The target is a DUF413 domain-containing protein from Colwelliaceae.

Target sequence: MDTTIRIGSRMFLGDITFSHGISRSGYFNKRESLDLEMYGLTLEGLYSGVLSPTNEEEQLFVDQVMVDEPSNVYAVKLWKKYLEAIQKSKRRHGFMASESKSSAPAPALAEVEMDDF

Starting nanobody, numbered sequentially along the chain: QVQLVESGGGLVQAGGSLRLACIASGRTSSIFRTAWFRQAPGKEREFVAAIIGITGSTYYGESVKGRFTISRDNAKNTVYLQMNRLKPEDTAVYFCAAVFANPGPLDEPSGYDFWGQGTQVTVSS

Co-folded model of the target and the binder:
């Protein structure tokens, strides 16, 4: 892909519940899997706040990834799809011993908490 | 409005262990990121550890890596800090901090909107 988002320092393996990796998880097409493997560490760092954006495309990702609105930015859509896939994967594998089932998604996701009454 | 309440502080011998808890209450929504900071007398507030809500990813300050573990119990809206092999230099007031949106810097106080009152940890030599 032609992007100014930095390539990660190593292959992004995804969440621990993806026991056979991102490409064999069943949640992503071939393009999405390759893009996550190549850029996912950078996207994770930008999302977590560990990395600061270094260019306009990375800044746009940071500006929009936390907004609870649809985005036209591919990297934002990809990362939000990845976060949704984590939630689906955790449900499919049940409650993993090291994690509790969360009632809430990340603030930028469309998933709804049940505590708004 | 969210309130963060820390507990579990106290006096402990060097080499000992202590577990802090940060309980979120009030109108809680998806917490994006929860962190522990600490402040010793005469020093600036120092990043200790952080955990990301959805991913569960954890991050640690260099001075505590390998000794402290941050974890989360989403059913109780509680984040824990397990502190092992405590040293006198770990003596500080420990603060819980949280942010719901707009991922500012992970290891800076400016990256967090809500703060607890703090709990004292004192490690005797």
């Amino acid at each position: 892909m032609d992007t100014t988002i930095r390539i990660g320092s190593r292959m992004f393996l995804g969440d621990i519940t993806f026991s056979h990796g991102i490409s064999r998880s069943g949640y992503f097409n071939k393009r999405e899997s390759l893009d996550l493997e190549m850029y996912g560490l950078t996207l994770e760092g930008l999302y977590s706040g560990v990395l600061s954006p270094t260019n306009e495309e990375e800044q746009l990702f940071v500006d929009q990834v936390m907004v609870d609105e649809p985005s036209n930015v591919y990297a934002v859509k990809l990362w939000k799809k990845y976060l949704e896939a984590i939630q689906k994967s955790k449900r499919r594998h049940g409650f993993m011993a090291s994690e509790s089932k969360s009632s809430a998604p990340a603030p930028a996701l469309a998933e709804v908490e049940m505590d708004d009454f | 409005q969210v309130q963060l309440v820390e507990s579990g502080g106290g006096l402990v011998q060097a080499g000992g262990s202590l577990r802090l808890a940060c309980i979120a209450s009030g109108r809680t929504s998806s917490i994006f990121r929860t962190a522990w900071f600490r402040q010793a007398p005469g020093k600036e507030r120092e990043f200790v550890a952080a955990i990301i809500g959805i991913t569960g990813s954890t991050y640690y300050g260099e001075s505590v890596k390998g000794r402290f573990t941050i974890s989360r119990d989403n059913a109780k809206n509680t984040v824990y800090l397990q502190m092992n092999r405590l040293k006198p230099e770990d003596t500080a007031v420990y603060f819980c901090a949280a942010v719901f949106a707009n991922p500012g810097p992970l290891d800076e106080p400016s990256g967090y909107d809500f703060w607890g009152q703090g709990t004292q940890v004192t490690v005797s030599s």

Every structure and outcome below is a computed prediction, and none has been measured in a laboratory.

The first variant changes the binder's threonine 58 to leucine in CDR2, where the threonine has no lasting contact with the target. Next to the starting design, it is predicted to bind about equally well. The pose shifts, but Leu58 also finds no partner, so its extra hydrophobic surface apparently goes unused. The change is not kept.

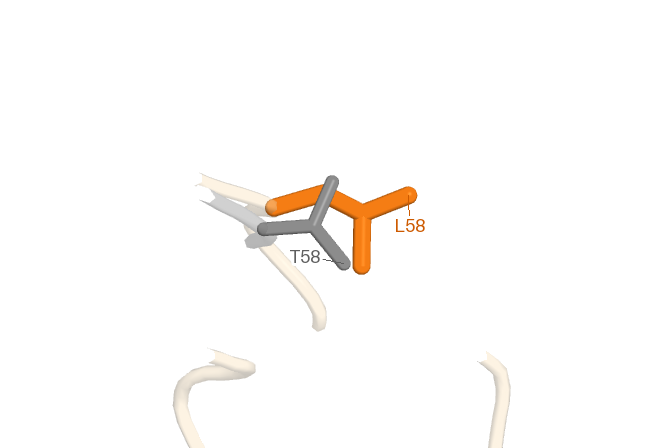
Threonine 58 to leucine, with no target residue near enough to draw; close-ups show the old side chain in gray, the new one in orange and target residues in blue. Dashes in these pictures mark polar contacts in a single prediction; the discussion ignores those that don't recur across predictions.

The next variant changes phenylalanine 32 to leucine in CDR1 and proline 103 to leucine in CDR3. Both original residues rest against the target's Met66, and Phe32 also meets its Tyr47. The predicted hold on the target is weaker, and the starting design stays. No reliable pose emerges, so contacts cannot explain the loss, and neither change can be singled out.

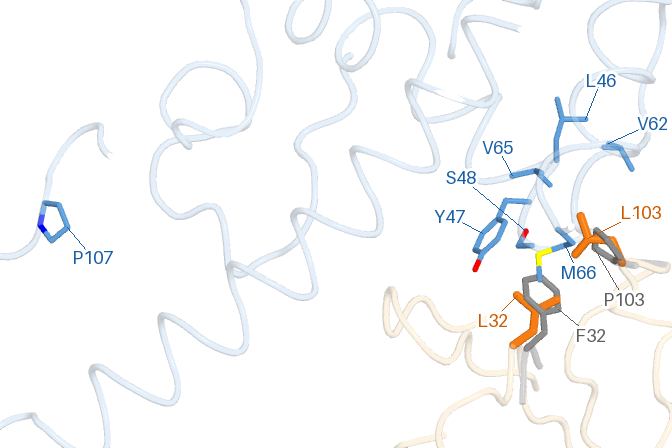
Phenylalanine 32 to leucine and proline 103 to leucine, with target residues including Tyr47, Val62 and Met66.

Glycine 53 to serine is now paired with threonine 58 to leucine. Neither CDR2 residue has a steady contact beforehand. The modelled interface is far better than that of the starting design, and both changes are carried forward. In a shifted pose, Leu58 packs against the target's Ser100, while Ser53 has no lasting partner. Since Leu58 alone made little difference, the serine seems to matter, by itself or together with the leucine. It may restrict a loop that glycine leaves flexible.

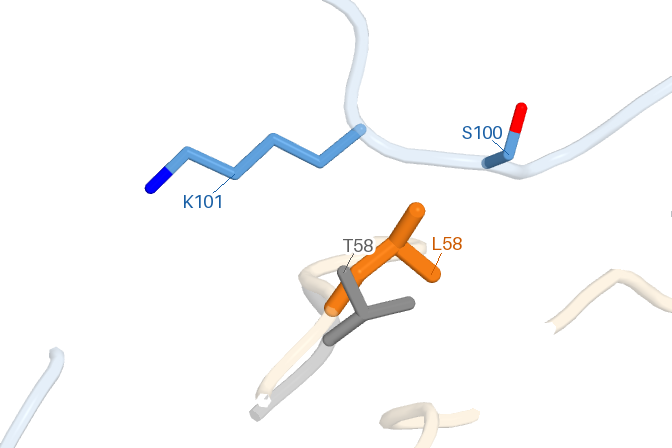
Threonine 58 to leucine, with the target's Ser100 and Lys101.

In CDR3, glycine 104 changes to phenylalanine and leucine 106 to asparagine. Gly104 only grazes the target's Gly49, whereas Leu106 packs against its Ser48 and Gly49 and shares a backbone hydrogen bond with the latter. The binder is predicted to hold the target far less firmly than the best design so far, and the pair is dropped. There is no dependable pose to inspect. A ring may crowd the space at 104, or a polar amide may replace the leucine's packing poorly.

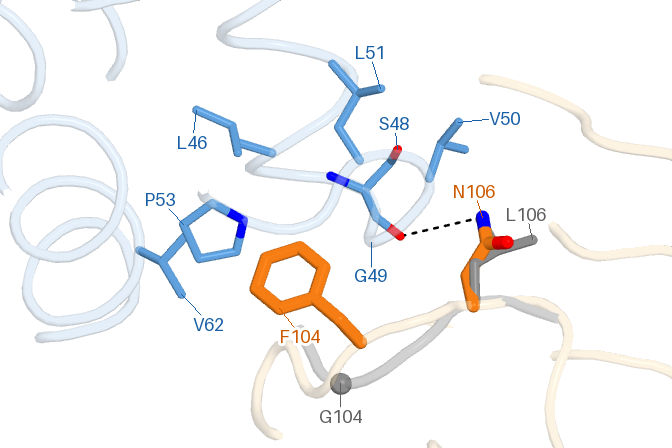
Glycine 104 to phenylalanine and leucine 106 to asparagine, with target residues including Ser48, Gly49 and Val50.

Another variant changes serine 53 to phenylalanine and isoleucine 54 to tryptophan. Ser53 has no steady contact, while Ile54 lies against the target's Leu83 and hydrogen-bonds through its backbone to the target's Lys90. According to the prediction, these changes make the binder far worse at holding the target, and they are discarded. The binder cannot be placed with confidence. Two adjacent aromatic side chains may be more than this part of CDR2 can accommodate.

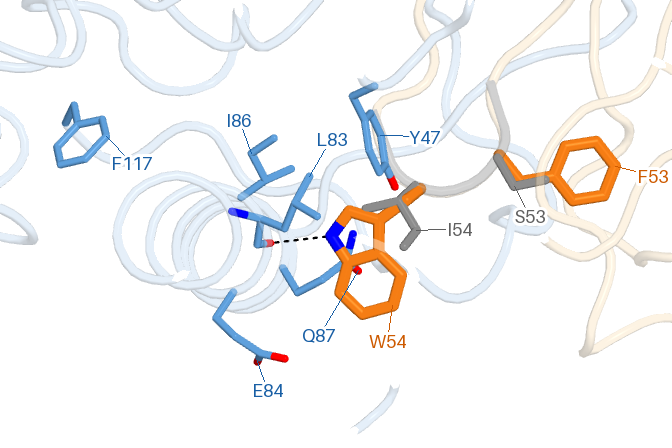
Serine 53 to phenylalanine and isoleucine 54 to tryptophan, with target residues including Leu83, Ile86 and Gln87.

Isoleucine 54 to methionine comes next, with serine 57 to glycine. Ile54 contacts the target's Leu83 and Lys90, and Ser57 hydrogen-bonds to its Glu44. Next to the best design so far, this variant is predicted to bind about equally well, so it is not adopted. Met54 keeps the Leu83 contact, adds packing on the target's Gln87 and moves its backbone bond to that residue. Gly57 loses Glu44, and the shifted binder also gives up Leu58's packing and a hydrogen bond from its Tyr59 to the target's Ser48. The flexible methionine's new contacts may offset these losses.

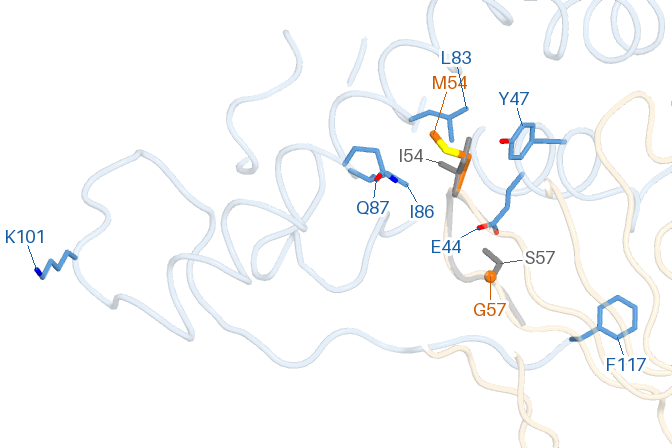
Isoleucine 54 to methionine and serine 57 to glycine, with target residues including Glu44, Leu83 and Gln87.

Proline 103 to leucine is then made alone. In the current design, the proline only brushes the target's Tyr47 and Met66. The predicted hold on the target is stronger, and this becomes the best design so far. The contacts do not explain the gain: Leu103 has no steady partner, and Leu58 leaves the target's Ser100 as the pose shifts. Removing proline's backbone constraint may let CDR3 settle more favorably.

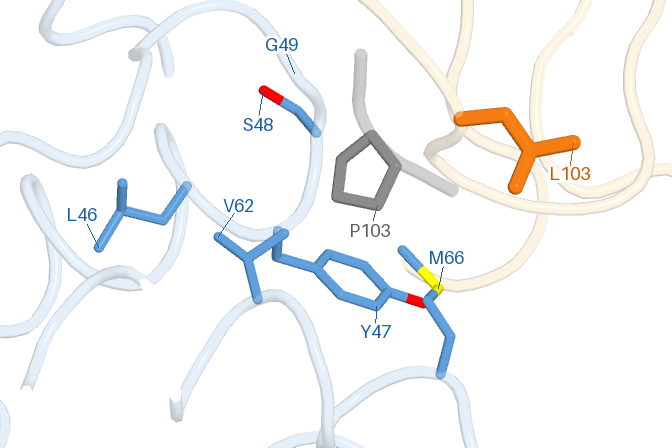
Proline 103 to leucine, with target residues including Tyr47, Val62 and Met66.

Phenylalanine 32 to leucine is combined with glycine 111 to serine. Phe32 packs against the target's Tyr47 and Met66, while Gly111 in CDR3 has no lasting contact. The modelled interface is better than that of the best design so far, and both changes are kept. Leu32 retains the two partners, and Ser111 gains none. In the new pose, the binder's Ile52 and Leu103 also reach Tyr47, although its Thr55 loses a backbone bond to the target's Lys90.

The smaller leucine may let its neighbors close around Tyr47, but an effect of Ser111 on the loop cannot be excluded. Leucines at 32 and 103 together fared worse in the starting design, which suggests that their value depends on the rest of the binder.

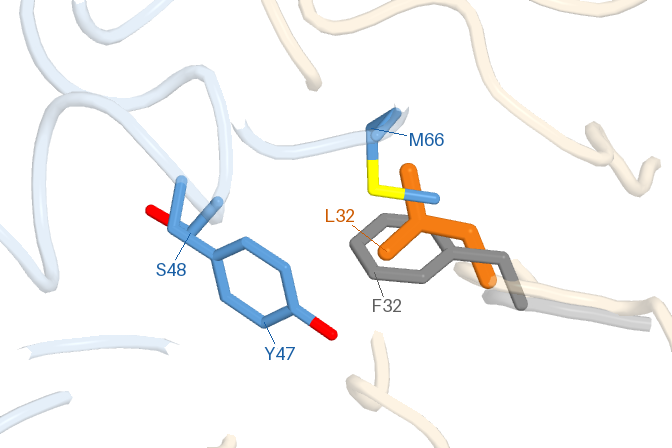
Phenylalanine 32 to leucine, with the target's Tyr47, Ser48 and Met66.

The following variant changes leucine 32 to arginine and glycine 104 to arginine. Leu32 sits on the target's Tyr47 and Met66, and Gly104 lightly touches its Gly49. The binder is predicted to hold the target far less firmly, and neither change is kept. Arg32 merely skims Met66, and Arg104 does the same at the target's Ser48 and Gly49. The binder shifts, gaining contacts through its Thr55 and Asn102 but losing packing at Ile52, Ala101 and Leu106. Long, charged side chains probably suit this uncharged surface poorly.

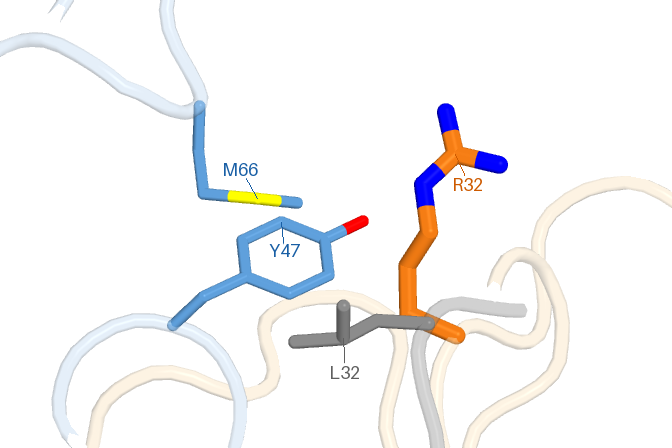
Leucine 32 to arginine, with the target's Tyr47 and Met66.

Leucine 32 to tyrosine is tried with serine 57 to asparagine. The leucine packs against the target's Tyr47 and Met66, and the serine bonds to its Glu44. According to the prediction, the pair makes the binder far worse at holding the target, so it is set aside. Yet Tyr32 keeps the packing and adds hydrogen bonds to the backbone of the target's Tyr47 and Ser48, while Asn57 still bonds to Glu44. The binder's Ile52 loses Tyr47 as the pose moves. The larger side chains may disturb the fit more than the added bonds repay.

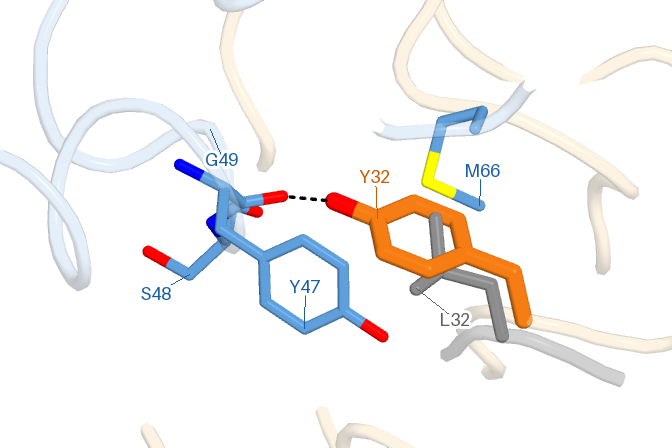
Leucine 32 to tyrosine, with the target's Tyr47, Ser48, Gly49 and Met66.

Next, serine 57 changes to arginine and proline 105 to arginine. Ser57 bonds to the target's Glu44, and Pro105 in CDR3 just reaches its Gly49. Next to the best design so far, the variant is predicted to bind worse and is not retained. Arg57 packs against Glu44 and forms a salt bridge with it, and Arg105 bonds to the backbone of the target's Val50. However, the shifted pose takes the binder's Leu103 off the target's Tyr47 and brings the binder's Arg72 near the target's Lys90. Lost packing and repulsion between these positive charges may outweigh the new bonds.

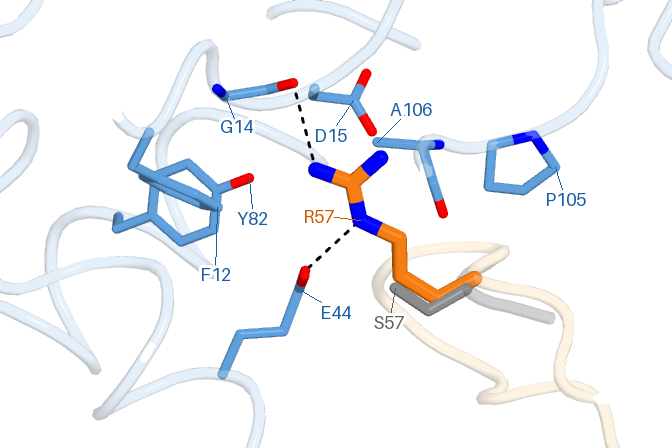
Serine 57 to arginine, with target residues including Asp15, Glu44 and Tyr82.

Glycine 56 to tyrosine accompanies serine 57 to asparagine in another CDR2 variant. Gly56 grazes the target's Lys90, and Ser57 bonds to its Glu44. The predicted hold on the target is far weaker, and the changes are dropped. Tyr56 packs against Lys90 and Asn57 keeps the Glu44 bond, but the pose shifts and the binder's Ile54 loses its backbone bond to Lys90. The loop may need glycine's freedom at 56. Asn57 is also suspect, having appeared in two much poorer variants, though never alone.

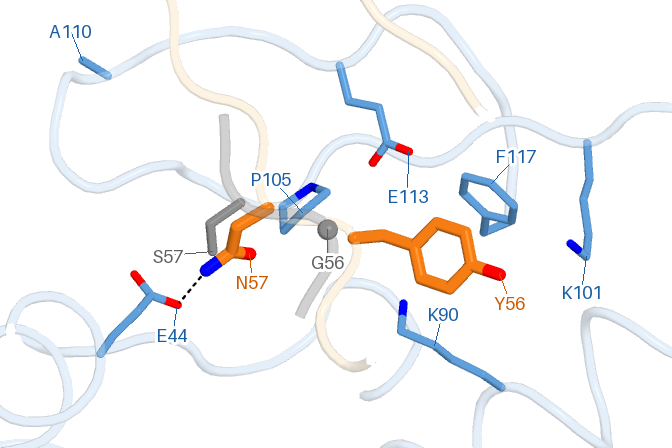
Glycine 56 to tyrosine and serine 57 to asparagine, with target residues including Glu44 and Lys90.

Serine 30 to aspartate changes a CDR1 residue with no steady target contact. The modelled interface is about as good as that of the best design so far, which stays in place. Asp30 makes no lasting contact either, so its charge probably lies too far from the target to matter.

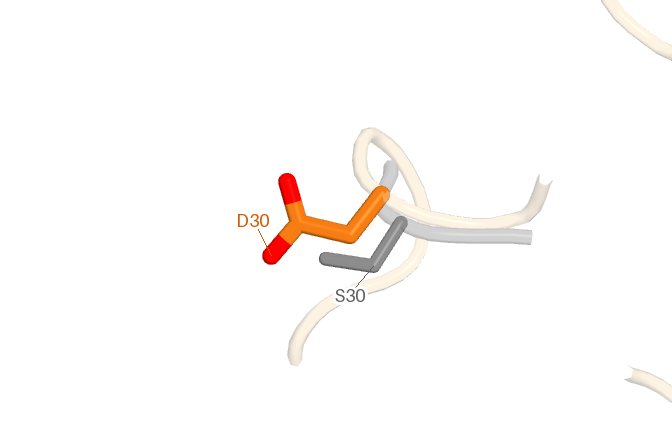
Serine 30 to aspartate, with no target residue close enough to draw.

Leucine 106 to threonine alters the CDR3 residue that packs against the target's Gly49 and Val50 and pairs its backbone with Gly49. The binder is predicted to hold the target far less firmly, so leucine stays. No trustworthy pose is found, but this single change isolates the position. Threonine has the same backbone bonding groups, which suggests that leucine's longer hydrophobic side chain is what seats the loop. The earlier result with Asn106 fits that reading.

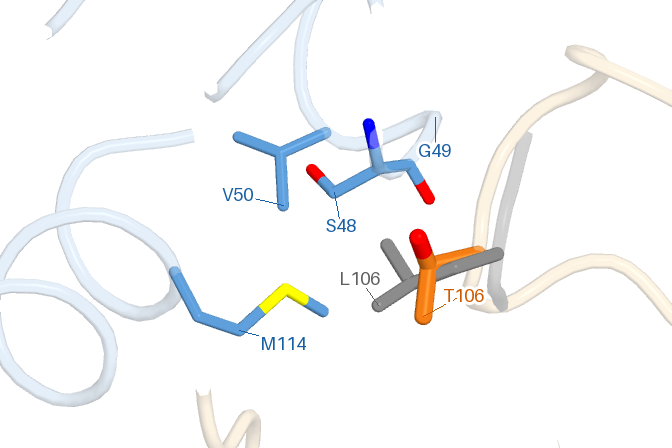
Leucine 106 to threonine, overlaid on the earlier design's pose, with target residues including Ser48, Gly49 and Val50.

Isoleucine 51 to leucine changes a CDR2 residue that has no lasting contact. According to the prediction, it leaves the binder about as good at holding the target, and it is not adopted. Leu51 also lacks a partner. As the pose shifts, the binder's Thr55 meets the target's Tyr47 and the binder's Arg72 approaches the target's Lys90, a gain and a repulsion that may roughly cancel.

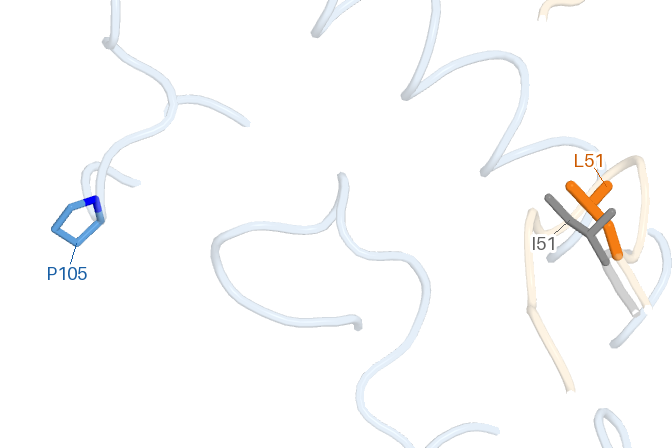
Isoleucine 51 to leucine, with the target's Pro105.

Arginine 33 to glycine is paired with aspartate 107 to asparagine. Arg33 in CDR1 hydrogen-bonds to the backbone of the target's Ser48, while Asp107 in CDR3 has no steady contact. Next to the best design so far, this variant is predicted to bind far worse, and it is discarded. No convincing pose remains. Losing the arginine's bond is a plausible cause, although removing the aspartate's charge could also unsettle the binder.

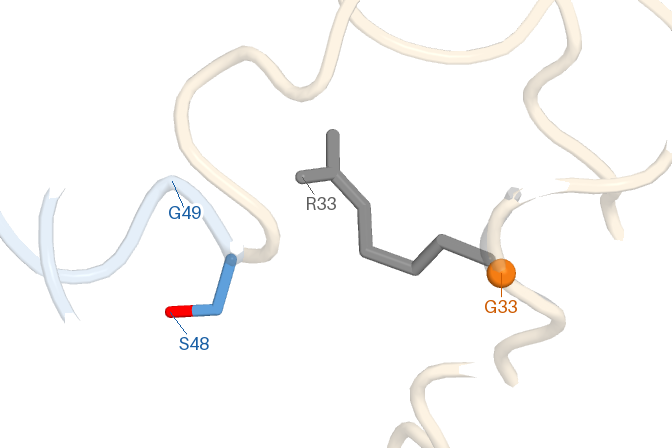
Arginine 33 to glycine, overlaid on the earlier design's pose, with the target's Ser48 and Gly49.

The best design overall carries five changes: phenylalanine 32 to leucine, glycine 53 to serine, threonine 58 to leucine, proline 103 to leucine and glycine 111 to serine. It is predicted to bind far better than the starting design, with a confidently modelled interface.

Final sequence: QVQLVESGGGLVQAGGSLRLACIASGRTSSILRTAWFRQAPGKEREFVAAIISITGSLYYGESVKGRFTISRDNAKNTVYLQMNRLKPEDTAVYFCAAVFANLGPLDEPSSYDFWGQGTQVTVSS

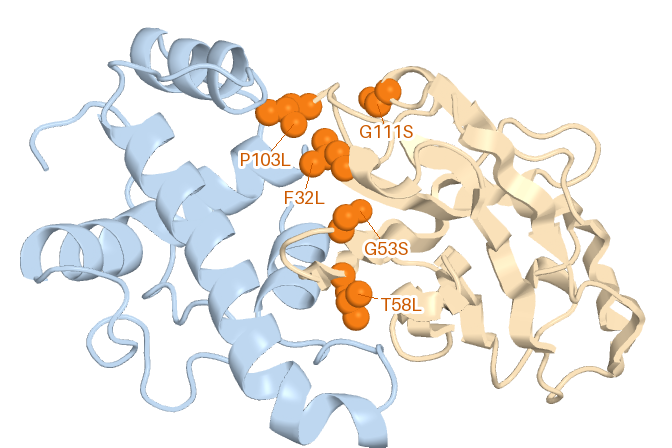
The whole final complex, with the target in pale blue, the binder in pale orange and the side chains that differ from the start as orange spheres.

The predictions favor a binder that covers the target's Tyr47, Val62 and Met66 with hydrophobic side chains of modest size, supplied by Leu32, Ile52, Ala101 and Leu103. Along the target's Ser48 to Val50, they favor keeping the binder's Leu106, the position best supported by a single change, together with the hydrogen bonds of Arg33 and Tyr59. The binder's Ile54 and Thr55 cover the target's Leu83 and Ile86, and its small Ser57 reaches the target's Glu44, although a variant with Met54 and Gly57 does about as well. Serines at binder positions 53 and 111 accompany gains without steady contacts, perhaps by shaping the loops.

The predictions disfavor a short polar residue at binder position 106. On the less certain evidence of paired changes, they also disfavor arginine or tyrosine at 32, bulky residues at 53, 54, 56 and 104, asparagine or arginine at 57, arginine at 105, and loss of Arg33. Added hydrogen bonds and a salt bridge bring no predicted benefit in variants that also lose packing around the target's Tyr47.